A nanobody against a P27 family phage terminase small subunit

The surface that this nanobody covered on its target, a bacterial P27 family phage terminase small subunit, was built from helices and an adjoining loop. Leucine, methionine and aromatic side chains formed a hydrophobic patch, with acidic and basic residues nearby. Nothing described here was measured, and every structure and outcome is a computed prediction.

Target sequence: MKNSEKTPKPPQNLSLSARKAWKTLILEYQIEDAAGLRLLGEFCHALDRAEEARAKIRDEGTTFKDRFGQLRENPSVAVERGSVQTMLACLKSLNLDLEPLQPRPGRPPGK

Starting nanobody sequence: QVQLVESGGGMVQPGGSLRLSCAASGFRFSLYDMAWVRRAPGKGPEWVSTISGLVGTTYYADSVKGRFTISRDNAKNTLYLQMNSLKPEDTALYYCARGRPLGLLFGVSDVVYWGQGTQVTVSS

A model of the two together, with the target as the first chain:
């Protein structure tokens, strides 16, 4: 899909939400190199896993009772946690640190 | 050096409208869910609405559904709250709020950073 003409195609099998994230991050941060696009693809797949896990946690709760009556953590909690960790690692590798500490000295916007 | 600066509050009659803005700086705005939280006189903080950073999914407290619209402009690092059909019980100090990186922000306990707030007063 070349709706924006300049946006690289997302990986196959992403949800609508993950495709929106792909487009948003490419447009906002101008990710164009092959390594960056691979990392963004990994981020978007992890986002899909996180969102699916979050939906299951909402429906089932963070815990449940097994067939022996013992309280157990919903397996989706671990999936959500791992998926978010993957997303954060991808952002770090893309140099999109969530709390930037320095101005951008080399390329001032529009000036 | 996260900064959240709210504006757009004021006095309005019941049934009126106001639009709040929050200018954000010091972090990569699009990667965070953002929220509005309000504190009515004599009450604790109440979560009002959240908008996700990457997808733009919106969530509302039942008390404001259908009347308030949260939005964001990631290019301008600005969060908005359009408040229509205002009622006296909407009178409160409204805060812009930011959560954890990539974390959900569905309640006051999820807030990490607060602005100073902007006052909304609805009275005849």

Numbering runs sequentially along each chain and follows no antibody scheme. At the start, the nanobody's CDR1 loop lay against target Y29, L91 and L96 to L98, CDR2 met target S17, L25 and F43, and CDR3 reached target F43, R54, M87, L88, L98 and E99. Each step made one replacement in the best nanobody so far, called the baseline, and was judged against it.

Applied to the starting design, L104E in CDR3 was predicted to favor binding. The leucine had rested against target R54. Glutamate kept that contact and added a salt bridge to target R58, although binder L31 lost contact with target L91. An acidic side chain probably suited this site because its carbon stem could lie along one arginine while its charged tip paired with the other. This variant became the baseline.

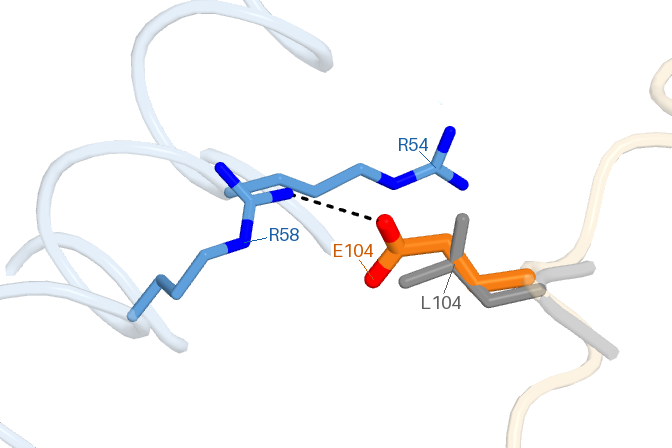
L104E is shown with the old side chain in gray, the new one in orange, and target R54 and R58 in blue. Here and below, any dashes link polar atoms that lie close in one sampled model; the discussion ignores those that don't recur across predictions.

Predicted binding after V112I, late in CDR3, was on par with that of the baseline. Valine had leaned on target P103, whereas the slightly longer isoleucine only grazed target R104 and G106. The exact fit of a small hydrophobic group against this target loop seemed to matter little, and V112 stayed.

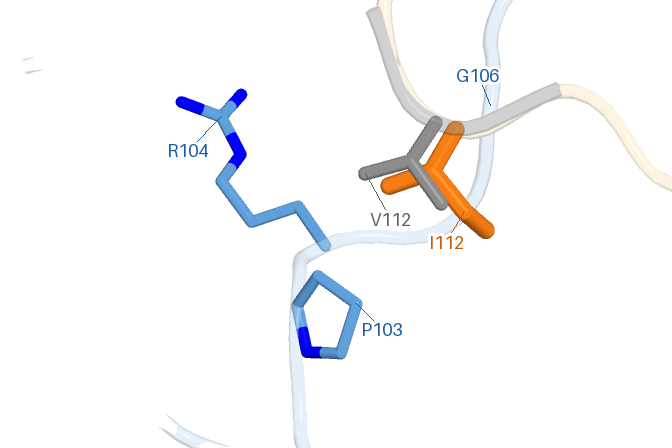
V112I is shown with target P103, R104 and G106.

R28D in CDR1 was predicted to be detrimental to binding. Arginine had lain against target Y29 and L96, but aspartate made only glancing contact with target Y29 and D97, and binder Y32 came away from target L98. The short side chain probably could not replace the packing of arginine's long stem, and it also brought a negative charge near the acidic D97. R28 was kept.

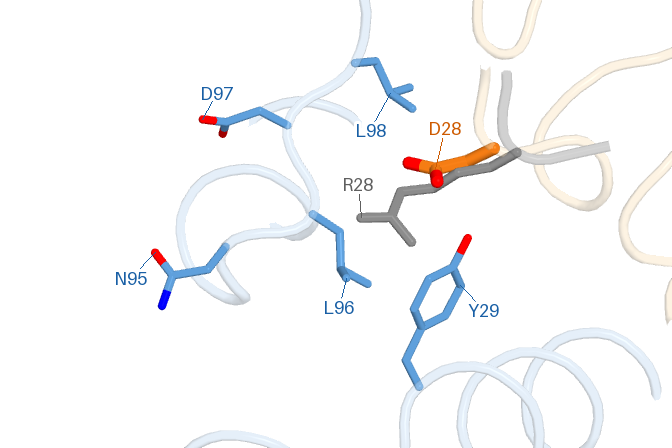
R28D is shown with target Y29 and N95 to L98.

L54F in CDR2 was likely a setback. Phenylalanine met the same target residues as leucine had, A21, L25 and F43, while binder L102 lost target F43 and picked up target L98. The ring thus found no new partner, and its bulk may have fitted these helices less comfortably. The baseline retained L54.

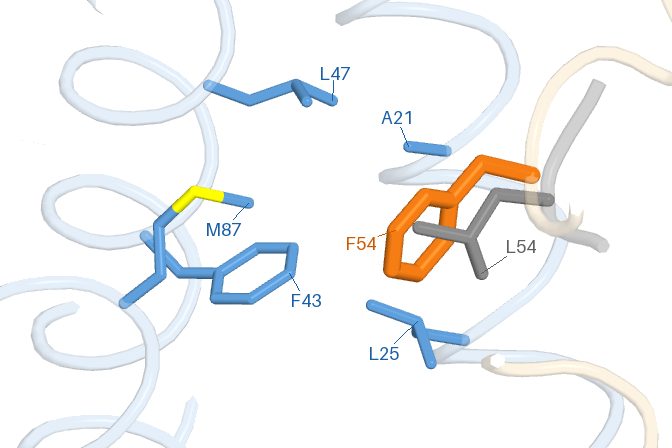
L54F is shown with target A21, L25, F43, L47 and M87.

There was reason to expect that G103N in CDR3 made binding neither stronger nor weaker. Glycine had only brushed target R54, and asparagine brushed R54 and V84, while binder L31 regained target L91. There appeared to be room for a side chain here, but the amide found no firm partner. The replacement was not carried forward.

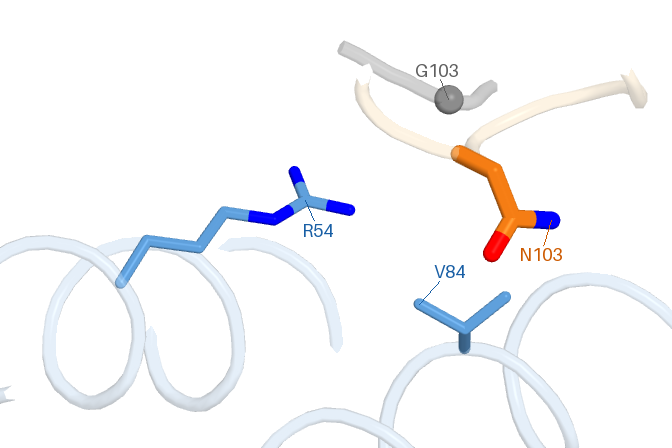
G103N is shown with target R54 and V84.

Applied to the baseline, S30R in CDR1 was computed to be binding-neutral. Serine's hydrogen bond to target E28 gave way to a salt bridge with it and packing against target T24 and E28. Elsewhere, binder R28 lost target Y29, binder L54 traded target A21 for L47, and binder L102 traded target F43 for L98. These rearrangements may have offset the new charge pair, and the baseline was unchanged.

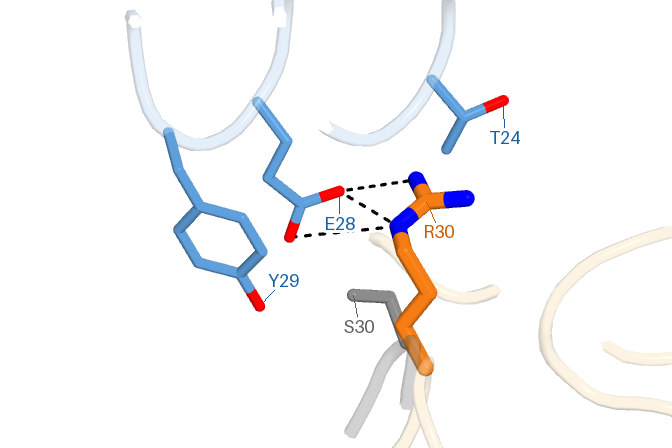
S30R is shown with target T24, E28 and Y29.

Modelled binding after S30F, at the same position, was worse than that of the baseline. The ring spread over target T24, L25, E28 and Y29, and binder R28 gained a hydrogen bond to target Y29. However, serine's hydrogen bond to target E28 disappeared, as did the contact of binder Y32 with target L98. Those losses may have outweighed the added packing, though the contacts do not settle the matter. The variant was set aside.

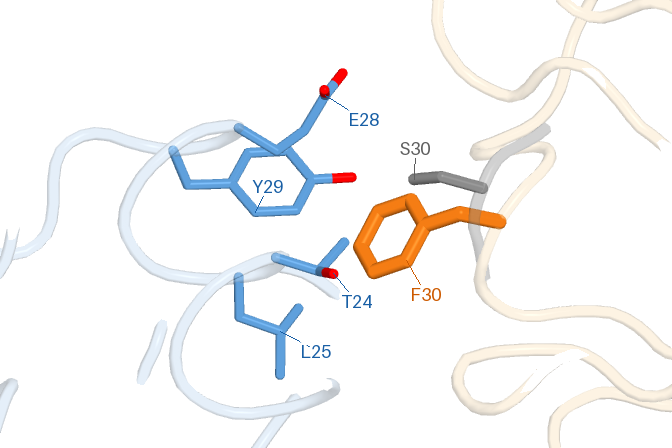
S30F is shown with target T24, L25, E28 and Y29.

Y113K, at the end of CDR3, was predicted to be neutral for binding. Tyrosine had only skimmed target E99, and lysine held no lasting contact with the target. An opposite charge nearby was not enough to produce a salt bridge, perhaps because a flexible lysine at the rim could remain in water. Y113 stayed.

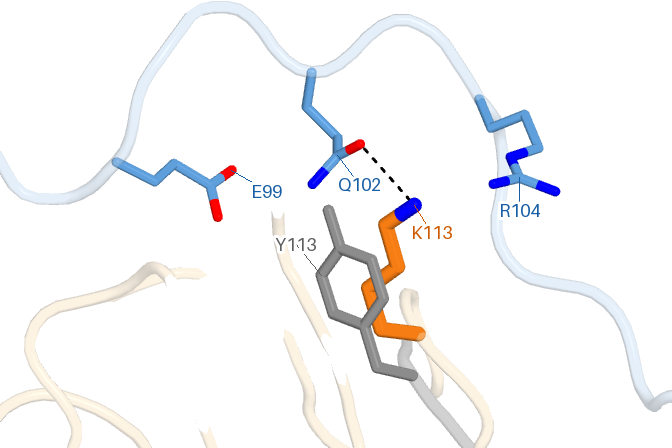
Y113K is shown with target E99, Q102 and R104.

L102Q in CDR3 was likely a severe setback. Leucine had nestled among target F43, M87, L88 and L91, with its backbone hydrogen-bonded to target R54. The glutamine variant could not be placed reliably on the target, so its contacts are unknown. A reasonable inference is that a polar amide, which is costly to strip of water, was poorly suited to such a hydrophobic site. L102 was kept.

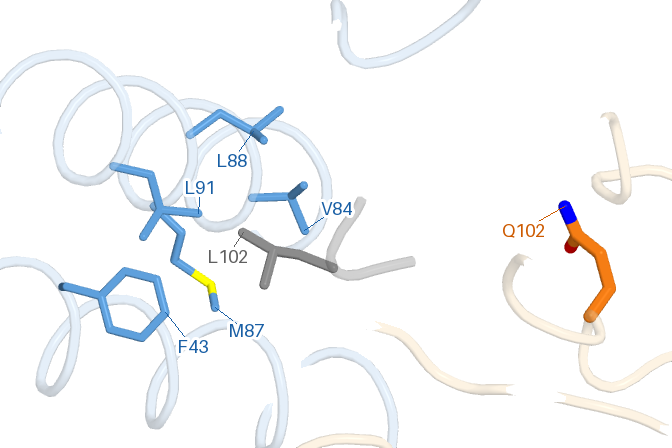
L102Q is shown laid onto the earlier design's pose, with target F43, V84, M87, L88 and L91.

There was reason to expect that L31F in CDR1 made binding stronger. In the baseline, leucine had made only light contact with target L25, Y29 and L96. Phenylalanine settled against target L25, Y29, F43, L91 and L98, although binder Y32 lost its packing with L98. The larger, flat side chain apparently filled hydrophobic space that leucine had left open. F31 joined E104 in the new baseline.

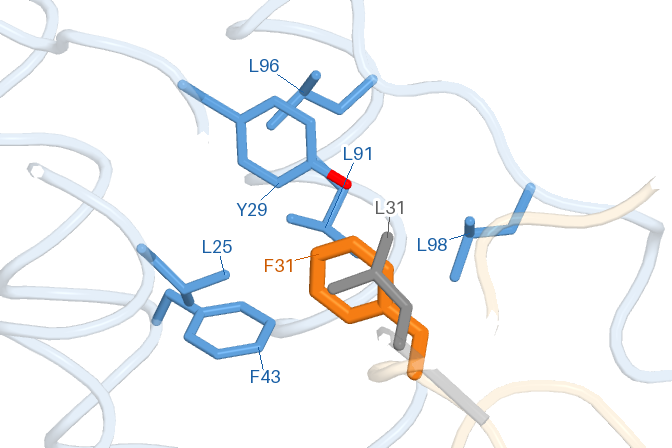
L31F is shown with target L25, Y29, F43, L91, L96 and L98.

Applied to this baseline, L102T was predicted to disfavor binding heavily. Threonine preserved the backbone hydrogen bond to target R54, but where leucine had touched target F43, M87, L88 and L98, it reached only M87. New contacts from binder R28, Y32 and V55 to target N95, L98 and K20, respectively, did not compensate. Together with the glutamine result, this suggested that the site needed a sizeable nonpolar side chain, and L102 remained.

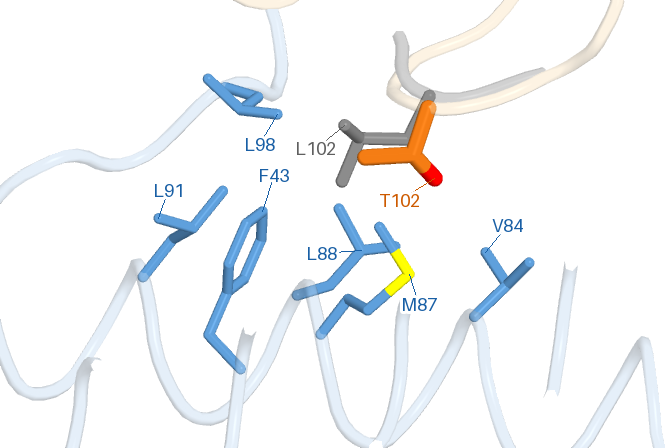
L102T is shown with target F43, V84, M87, L88, L91 and L98.

Predicted binding after L54W in CDR2 was far worse than that of the baseline. Leucine had sat against target L25 and F43. Tryptophan touched target A21, T24, L25 and L47 but no longer F43, as though it were too large to sit where leucine had. Both aromatic replacements at this position therefore pointed to a limit on size or shape, and L54 was retained.

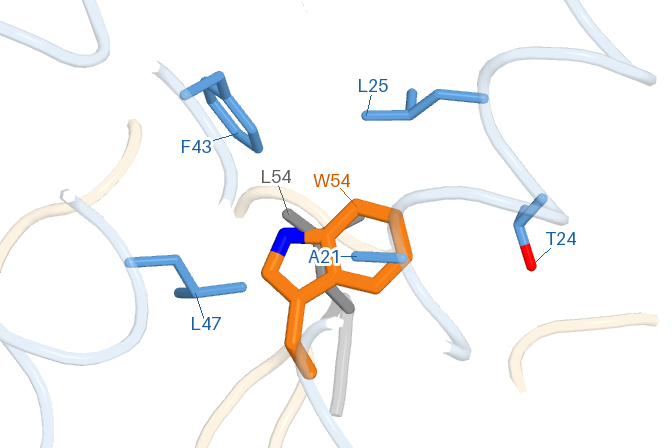
L54W is shown with target A21, T24, L25, F43 and L47.

R28V in CDR1 was predicted to be highly detrimental to binding. Arginine had stretched along target L96 and L98 in this baseline, and valine kept only L98. Being hydrophobic was evidently not enough beside these leucines. Valine and aspartate both lack arginine's reach and positive charge, and either property could have mattered. R28 stayed.

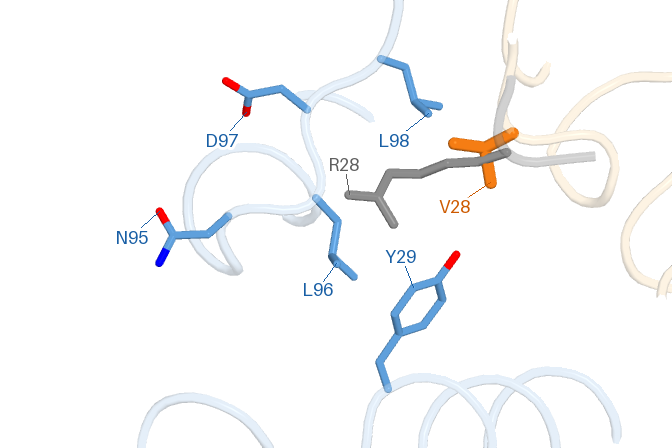
R28V is shown with target Y29 and N95 to L98.

F31W in CDR1 was likely a major setback. Phenylalanine had fitted among target L25, Y29, F43, L91 and L98, while the tryptophan variant gave no trustworthy model of the complex. With no new contacts to inspect, the explanation is tentative, but a space that leucine underfilled and phenylalanine suited may have been too small for an indole. F31 was kept.

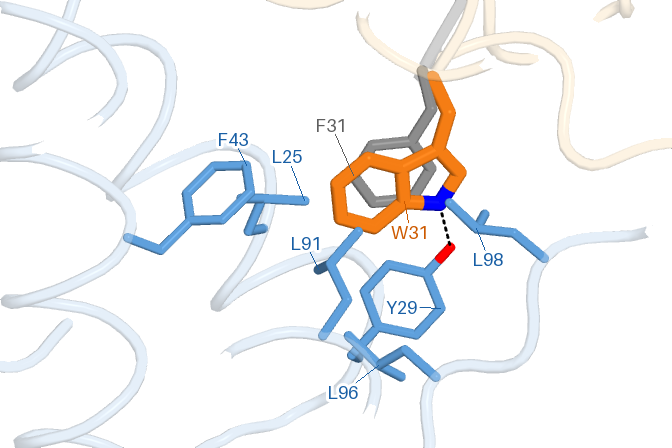
F31W is shown with target L25, Y29, F43, L91, L96 and L98.

There was reason to expect that S30Y in CDR1 strengthened binding. Serine by then only grazed target E28 and Y29, whereas tyrosine lay against target T24 and L25. Farther away, binder E104 gained a salt bridge to target R54, binder V112 formed a backbone-to-backbone hydrogen bond with target G106, and binder W114 met target R107. Binder L54 lost target L25, and binder L102 lost target F43.

The ring alone could not explain the outcome, since phenylalanine had fared worse than serine here. Tyrosine's hydroxyl may have suited a partly exposed edge, but the baseline had also acquired F31 in the meantime, so the two effects cannot be separated. Y30 was carried forward.

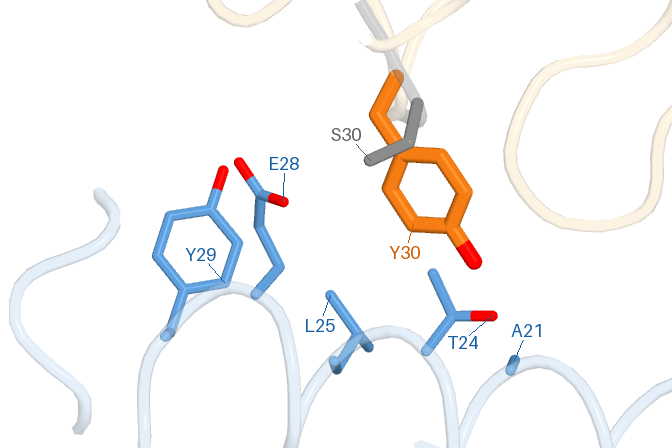
S30Y is shown with target A21, T24, L25, E28 and Y29.

Applied to that baseline, D33L in CDR1 was computed to disfavor binding. Aspartate had made no consistent target contact. Leucine reached target R54, and the nanobody shifted, bringing binder W47 against target R58 and binder V55 against target L47 and E51. Binder Y30 lost target T24, binder Y95 lost target P109, and the salt bridge from binder E104 to target R54 broke. The new packing seemed to cost more than it supplied, so D33 stayed.

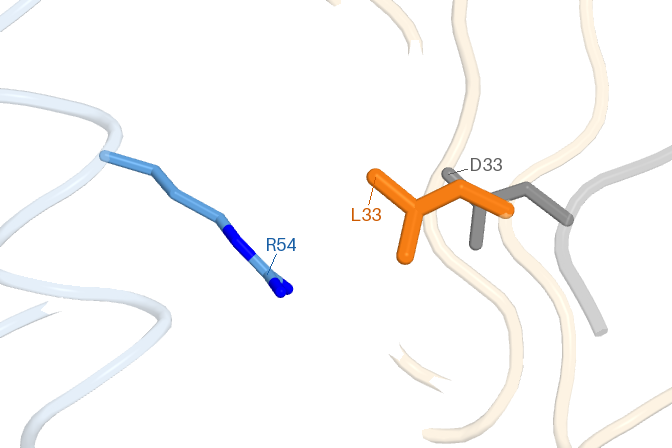
D33L is shown with target R54.

Modelled binding after V55A in CDR2 was far worse than that of the baseline. Valine had rested on target S17, whereas alanine touched target E51, and binder Y59 gained packing and a hydrogen bond with target R58. Valine's branched side chain may have helped to seat CDR2, but the contacts do not account for so large an effect. V55 was retained.

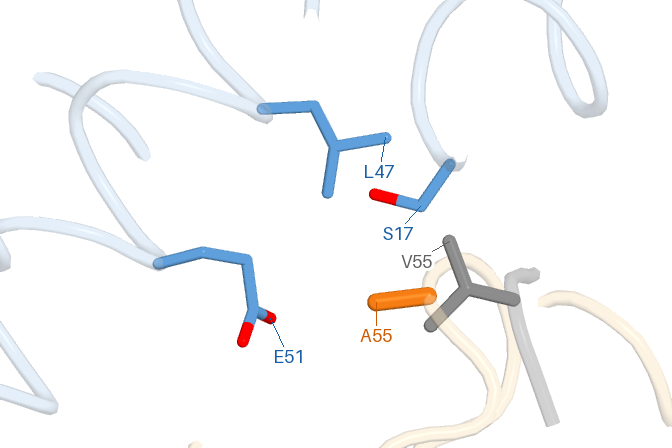
V55A is shown with target S17, L47 and E51.

V112M in CDR3 was predicted to be neutral for binding. Valine's backbone hydrogen bond to target G106 was lost, and methionine found no stable partner. As with isoleucine, the result suggested that contact between this position and the target loop contributed little. The baseline kept V112.

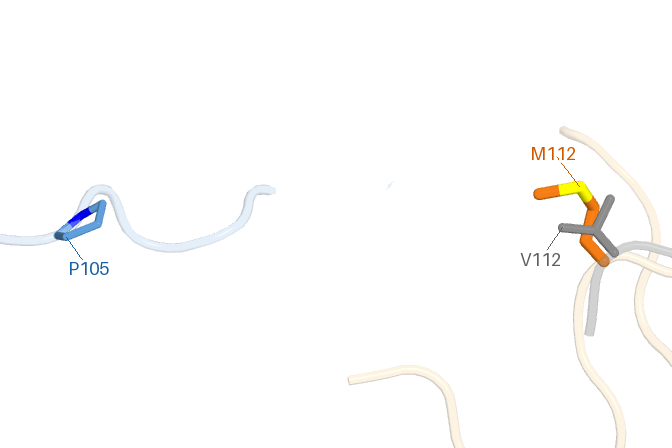
V112M is shown with target P105.

The best design of the series carried S30Y, L31F and L104E. Its predicted binding was far better than that of the start, and its interface was modelled with confidence.

Final nanobody sequence: QVQLVESGGGMVQPGGSLRLSCAASGFRFYFYDMAWVRRAPGKGPEWVSTISGLVGTTYYADSVKGRFTISRDNAKNTLYLQMNSLKPEDTALYYCARGRPLGELFGVSDVVYWGQGTQVTVSS

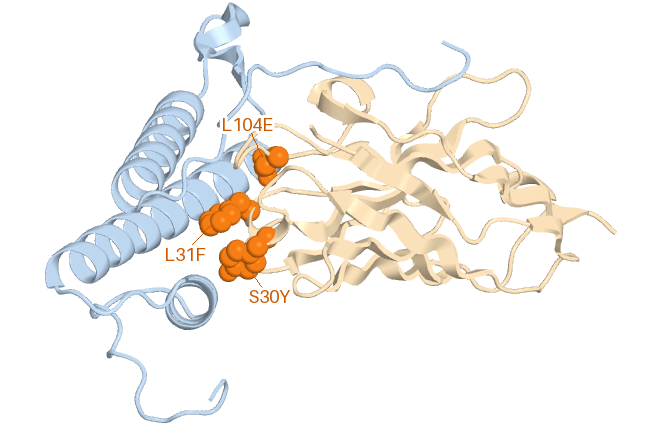
The whole final complex is shown with the target in pale blue, the nanobody in pale orange, and the side chains from S30Y, L31F and L104E as orange spheres.

Taken together, the predictions favored closely sized hydrophobic side chains at the center of the interface. These were phenylalanine at binder position 31 against target L25, Y29, L91 and L98, leucine at 102 against target M87, L88 and L98, and leucine at 54 against target F43 and L47. Around them, the predictions favored arginine at binder position 28 along target L96 and L98, tyrosine at 30 on target T24 and L25, valine at 55 by target S17, and glutamate at 104 paired with target R54 and R58. Binder framework residues Y95, W114 and Q116 also met the target loop from G106 to P109, though no step tested them.

The replacements tried at binder positions 103, 112 and 113 made little predicted difference. The predictions argued against polar or smaller residues at 102, aromatic rings at 54, tryptophan at 31, short side chains at 28, alanine at 55, leucine at 33 and, at least alongside L31, phenylalanine at 30. Touching more of this target did not reliably help, and the predictions favored side chains that matched their site in size and polarity.